The target is a spore coat protein from Clostridium.

Target sequence: MPRTEVQQFDDREMATAYLLTLKRAGREYAWSAMEVSNPELREFLKDVFTMSCNHAYEVWQWMVKKGFYSLSPAKPE

Starting minibinder sequence: MVKDEEEREQLEFLKERLEIERALIKYFKDFLDDDDDDDDKDKELVRVLLKDAEEIARILRIMIRNLES

Here is the predicted structure of the unmutated complex.
Amino acid sequence: MPRTEVQQFDDREMATAYLLTLKRAGREYAWSAMEVSNPELREFLKDVFTMSCNHAYEVWQWMVKKGFYSLSPAKPE
Amino acid sequence: MVKDEEEREQLEFLKERLEIERALIKYFKDFLDDDDDDDDKDKELVRVLLKDAEEIARILRIMIRNLES
Repeated sequence: MPRTEVQQFDDREMATAYLLTLKRAGREYAWSAMEVSNPELREFLKDVFTMSCNHAYEVWQWMVKKGFYSLSPAKPE
Repeated sequence: MVKDEEEREQLEFLKERLEIERALIKYFKDFLDDDDDDDDKDKELVRVLLKDAEEIARILRIMIRNLES
């Protein structure tokens, strides 16, 4: 059964919010891995960043498949 | 009620990710509670990371709820 247009819009907004939040958190994981002094925490954050990269890619692929393509800032060139 | 196979796969994917986020949240909370000699900078960074993980978990719960209804 196809979803209504309103339901599809809500799904698009949530997937967009999810992807944007994943990418923001990924920046924090990567930067924090270089800042923290605790070596176990550093290794953990490196792993979390890798998972975030993989997960963000999977979410993006899902959005493309659904036609929920997220808007990106204009790129040079 | 899951509507079709694609939605079922999406639901399983989101639920698996939520479990990962819950484990992450637990790790960060344990870190903040467990160590009384940690660098203040490390704790400050972990507090930010915890907030991010909780926001991701919140979003995932909403998406799961939407697919299940």

Every complex described here is a computed model, and every binding outcome is a prediction drawn from it, not a measurement.

Round 1 applies F13→Y + E21→Y + D52→I to the binder, and predicted binding is essentially unchanged. On helix 1, Y13 and Y21 gain hydrogen bonds to target E58 and H55, respectively. On helix 2, I52 gives up the aspartate's salt bridge to target R24 and lies against A25 and E28. Gains and losses may cancel. The starting sequence remains the working design, on which each round builds.

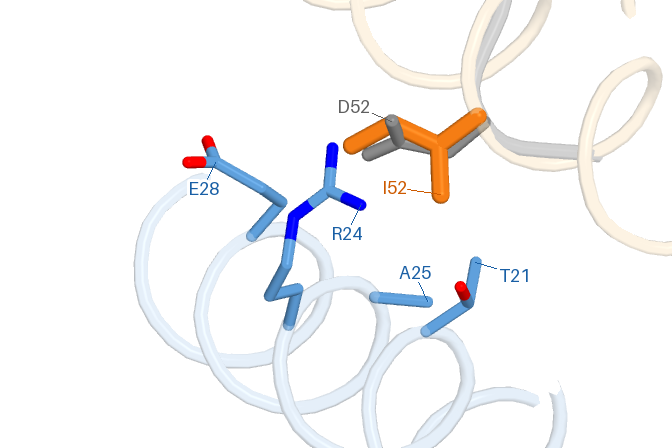
D52→I beside target T21, R24, A25 and E28, with the old side chain gray, the new one orange and target residues blue. The close-ups each come from a single predicted structure, whose polar contacts are dashed; the text counts only contacts that most of the models share.

Round 2, R17→W + Y27→F + E55→D, reduces predicted binding. W17 keeps target H55 and adds a hydrogen bond to E58, but F27 loses target L41 and the shorter D55 no longer reaches target T21. The lost packing may outweigh the new bond.

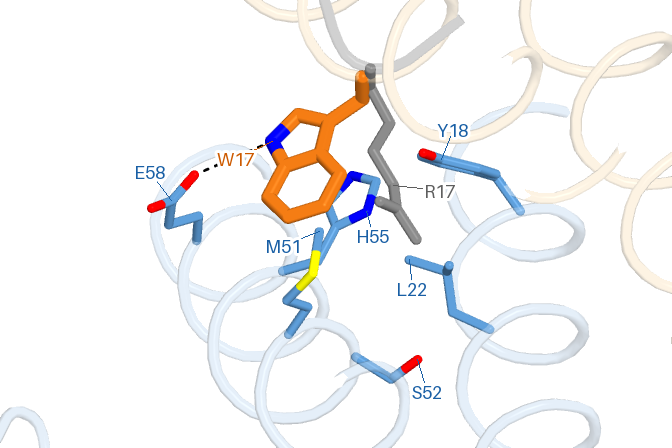
R17→W with target M51, H55 and E58.

In round 3, L14→A + I62→R + M63→R lowers predicted binding. Near the end of helix 2, M63 lay across target M14, A15 and Y18, whereas R63 only grazes M14 and W62. R62 still meets target M14, and A14 loses a faint contact with target Y18. Charged side chains probably suit this largely nonpolar patch poorly.

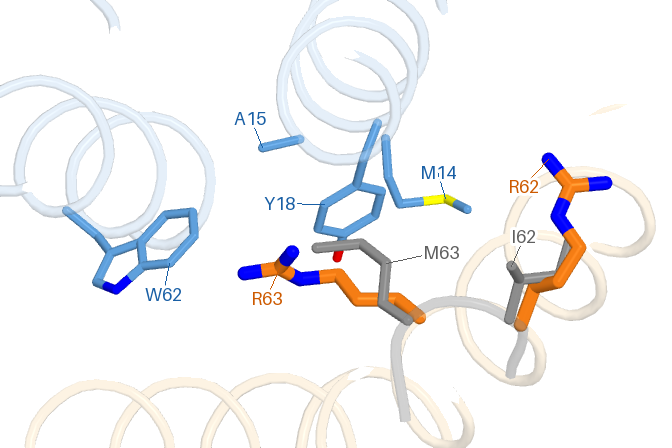
M63→R and I62→R near target M14, A15, Y18 and W62.

Round 4 tests F13→Y alone, leaving predicted binding about the same. Phenylalanine rested on target E58 and V59; tyrosine loses V59 but hydrogen-bonds to E58, apparently an even trade.

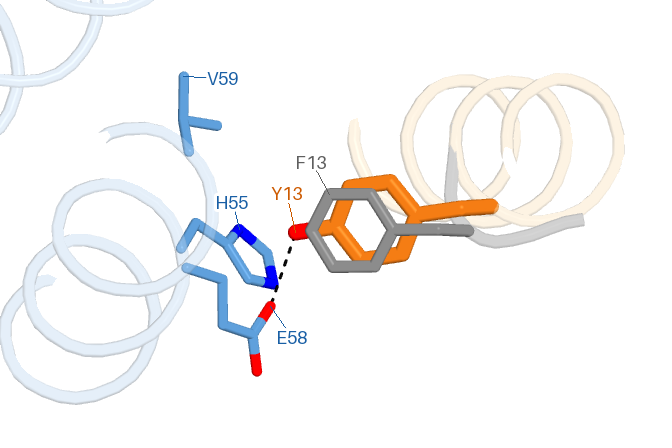
F13→Y beside target H55, E58 and V59.

With I20→L + D39→L + D42→L in round 5, predicted binding is sharply reduced. The binder cannot be placed reliably, so the new contacts are unknown. Previously, I20 met target M51, D39 brushed target S37, and D42, early in helix 2, hydrogen-bonded to the target's S37–N38 loop. A leucine side chain cannot form those bonds, which may contribute.

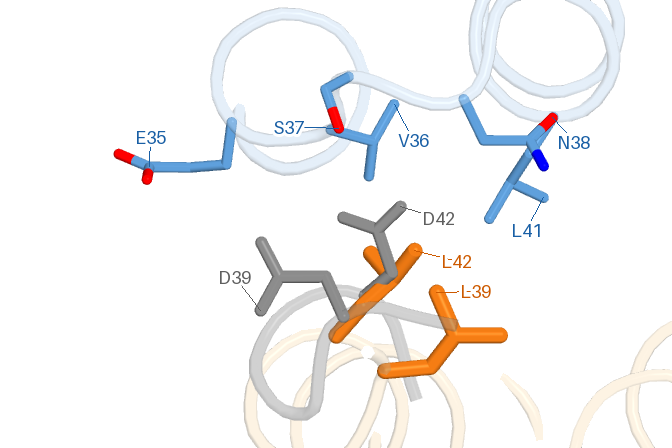
D42→L and D39→L with target V36, S37, N38 and L41.

Round 6 makes the replacement L45→R, and predicted binding holds steady. The binder's leucine lay against target S32 and E35. Arginine instead forms a salt bridge with E28, hydrogen-bonds to S32 and touches V36. This polar stretch of the target seems to accept either side chain.

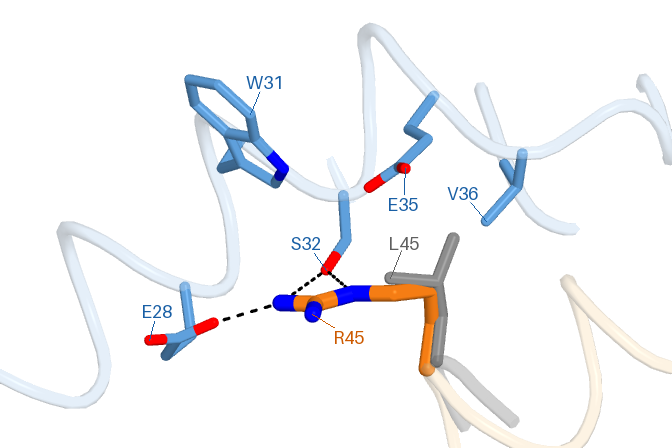
Binder L45→R among target E28, S32, E35 and V36.

Round 7, D35→P, has no clear effect on predicted binding. Neither residue at this binder loop position keeps a contact with the target, and the polar contacts that appear elsewhere bring no evident benefit.

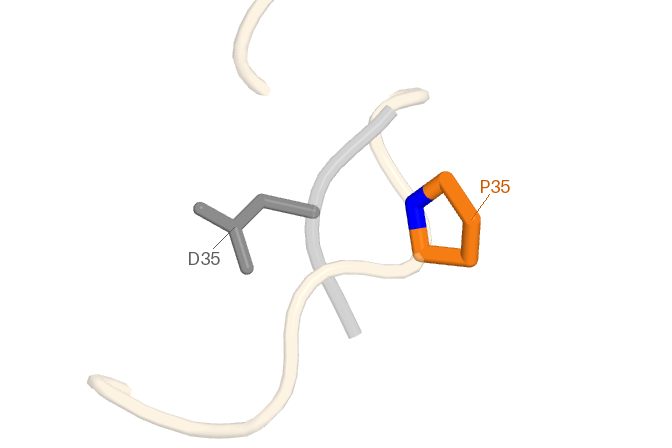
D35→P, with no target residue close enough to draw.

Round 8 introduces L49→Y, and predicted binding is reduced. On helix 2, tyrosine retains the leucine's contacts with target E28, Y29 and L45 and adds a hydrogen bond to S32. However, binder F28 loses target L45, binder L45 loses target S32, and binder D42 loses a hydrogen bond to target S37. Accommodating the tyrosine may unsettle its neighbors.

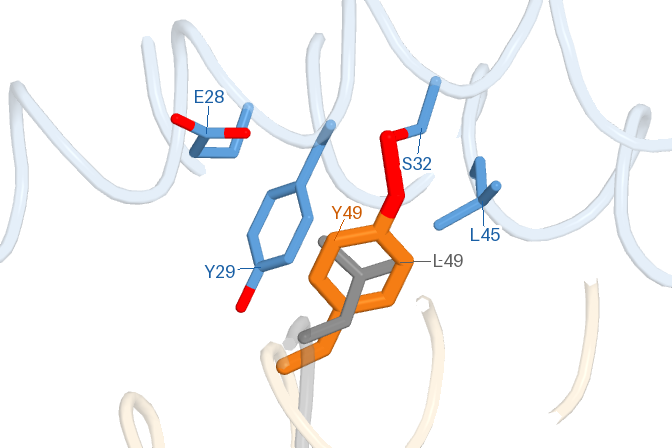
L49→Y among target E28, Y29, S32 and L45.

After Q10→N + L49→F + L67→Y in round 9, predicted binding is much as before. N10 adds a hydrogen bond to target W62, which glutamine already touched, and Y67 forms one with target K66. F49 extends the leucine's contacts to target S32, while binder F28 shifts from target L45 to Y29. Extra contacts need not improve a prediction.

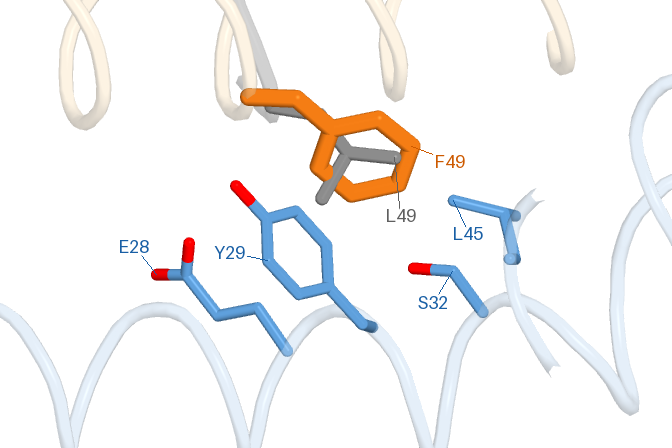
L49→F among target E28, Y29, S32 and L45.

Round 10, Y27→K + D39→E + D42→V, greatly reduces predicted binding. V42 loses the aspartate's hydrogen bonds to the target loop and only skims V36, while E39 makes no lasting contact. K27 keeps target F44, but both it and binder V46 lose target L41. The missing loop bonds are a likely cause, though the lost packing may share the blame.

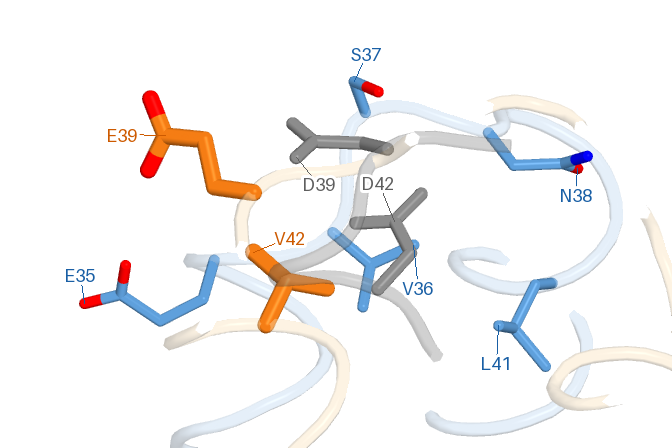
D42→V and D39→E near target V36, S37, N38 and L41.

In round 11, V48→T leaves predicted binding effectively unchanged. These similarly sized helix 2 side chains both merely brush target E28, so the added hydroxyl probably has little to act on.

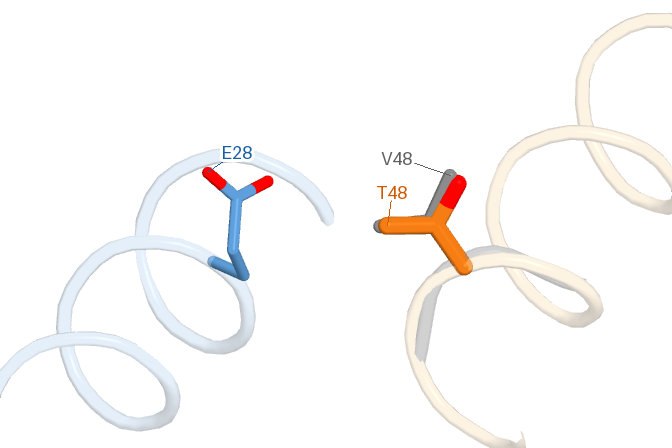
Binder V48→T beside target E28.

Round 12 combines F13→N + D42→W + L60→A, and predicted binding falls steeply. The modeled complex is too uncertain to show new contacts. Smaller side chains could forfeit the packing of F13 against target E58 and V59 and of L60 against target Y18, while bulky tryptophan lacks the carboxylate that held the target loop. Any of these could matter.

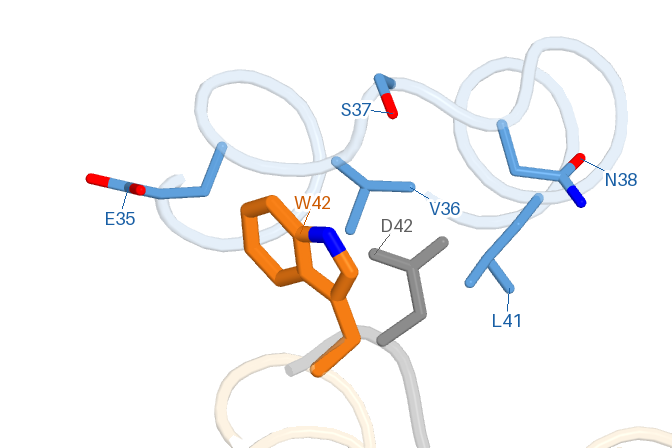
D42→W with target V36, S37, N38 and L41.

Round 13 brings Q10→L + L60→I + M63→V, with reduced predicted binding. L10 and I60 keep their target partners, W62 and Y18. The shorter V63 retains target M14 but loses A15 and Y18, and binder I56 also leaves Y18. Together with round 3, this suggests that methionine's long nonpolar reach is useful, although neither round isolates it.

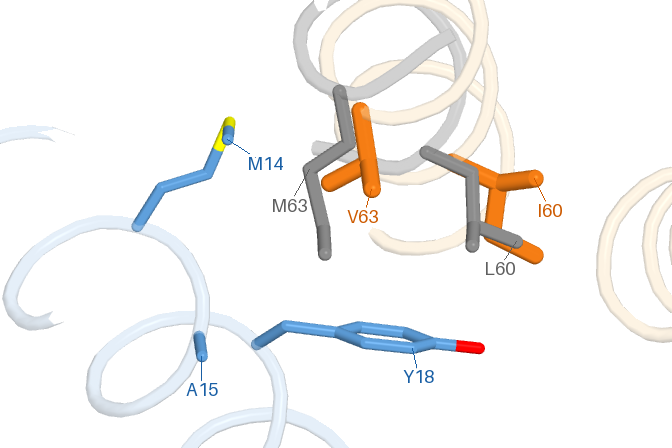
M63→V and L60→I beside target M14, A15 and Y18.

In round 14, F13→Y + R17→K + D52→I improves predicted binding. Where arginine simply rested on target H55, K17 also hydrogen-bonds to it and forms a salt bridge with target E58, the hydrogen-bond partner of Y13. I52 exchanges the salt bridge to target R24 for packing along R24, A25 and E28, presumably against their nonpolar carbons.

Round 1 shared Y13 and I52 without a gain, so the difference lies in adding K17, keeping binder E21, or both. Whether K17 would help alone is untested. All three replacements enter the working design.

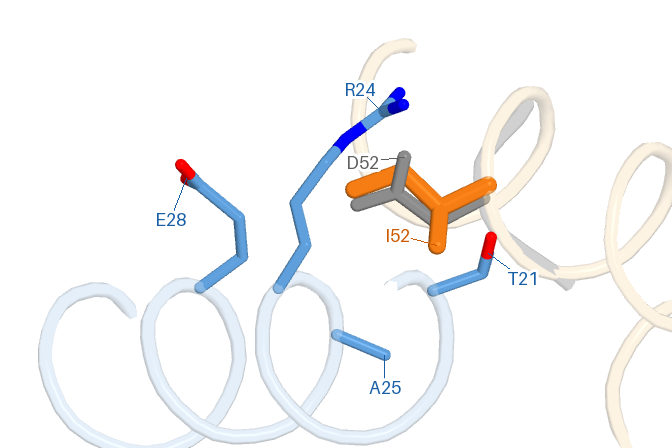
D52→I with target T21, R24, A25 and E28.

Round 15 makes L24→V, and predicted binding is improved. On helix 1, the smaller valine keeps target F44 but loses V48, while nearby binder F28 gains target Y29. Less bulk may let the helix settle more comfortably, though the contacts alone do not explain the gain. V24 is carried forward.

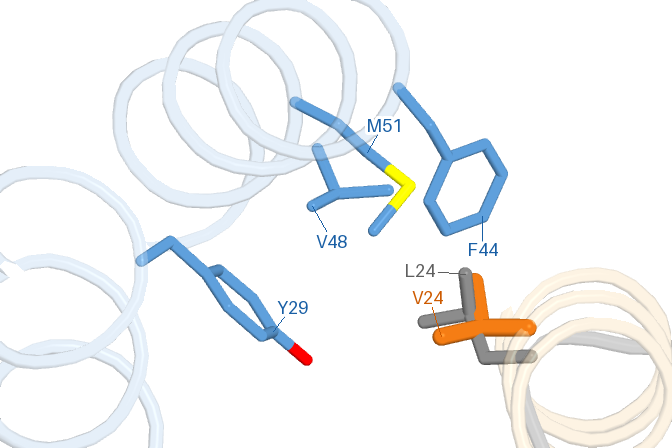
L24→V near target Y29, F44, V48 and M51.

With D39→E + D42→E + L60→K in round 16, predicted binding is strongly reduced. E42 preserves the hydrogen bonds to the target loop but loses L41, E39 loses a slight touch on target S37, and K60 still meets target Y18. Binder K41 and L45 both leave target E35. These shifts seem small for so large a drop; the longer acid may displace helix 2, or lysine's charge may be costly where leucine sat.

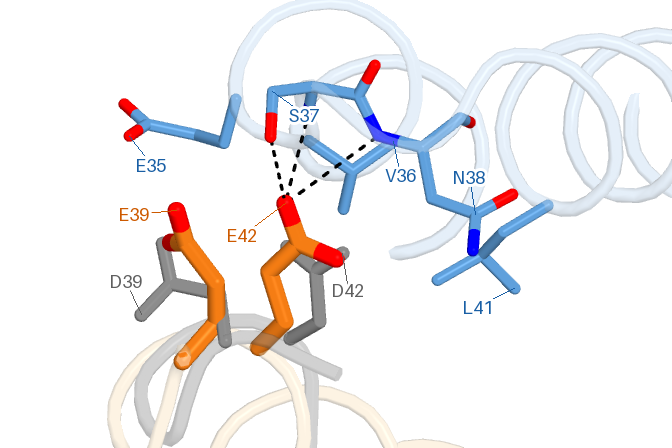
D42→E and D39→E near target E35, S37, N38 and L41.

Round 17 tries L49→F alone, and predicted binding stays about level. The ring keeps the leucine's partners and adds target S32, while binder L45 loses target E35 and binder I59 loses target T21. Tolerance of phenylalanine hints that the hydroxyl was the difficulty in round 8, although the working design has since changed. Leucine stays.

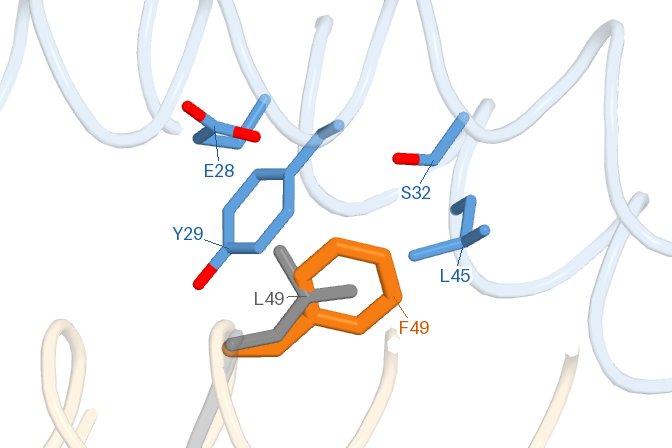
L49→F beside target E28, Y29, S32 and L45.

The best design overall carries F13→Y + R17→K + L24→V + D52→I, with a confidently modeled interface and improved predicted binding over the start.

Final sequence: MVKDEEEREQLEYLKEKLEIERAVIKYFKDFLDDDDDDDDKDKELVRVLLKIAEEIARILRIMIRNLES

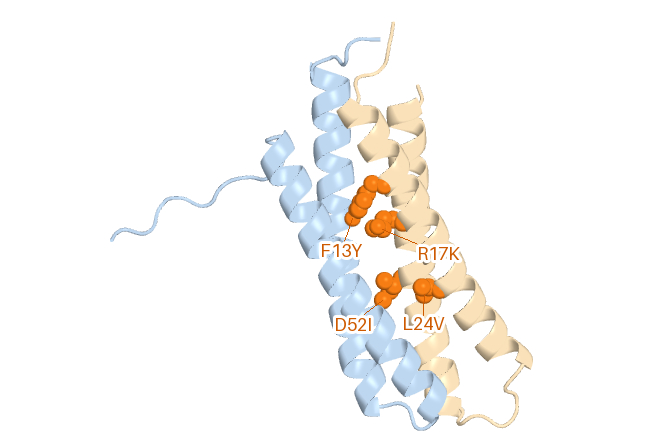
The whole final complex, with the target pale blue, the binder pale orange and the replaced side chains as orange spheres.

The predictions favor two binder helices that cover the target's nonpolar surface. On helix 2, I56, I59, L60 and M63 supply hydrophobic side chains around target Y18 and its neighbors, L49 meets target Y29 and L45, and I52 lies over target A25. On helix 1, aromatic Y27, F28 and F31 cover the region of target L41 and F44, with valine preferred to leucine at position 24. Polar Y13 and K17 face target E58 and H55 and are favored in combination with I52.

The predictions also favor keeping a short acid at binder position 42 to hydrogen-bond with the target's S37–N38 loop: every design that replaces D42 fares far worse, though always alongside other replacements. They argue against tyrosine at binder position 49 and, less directly, against charged or shortened side chains at 60 and 63 and against replacing Y27.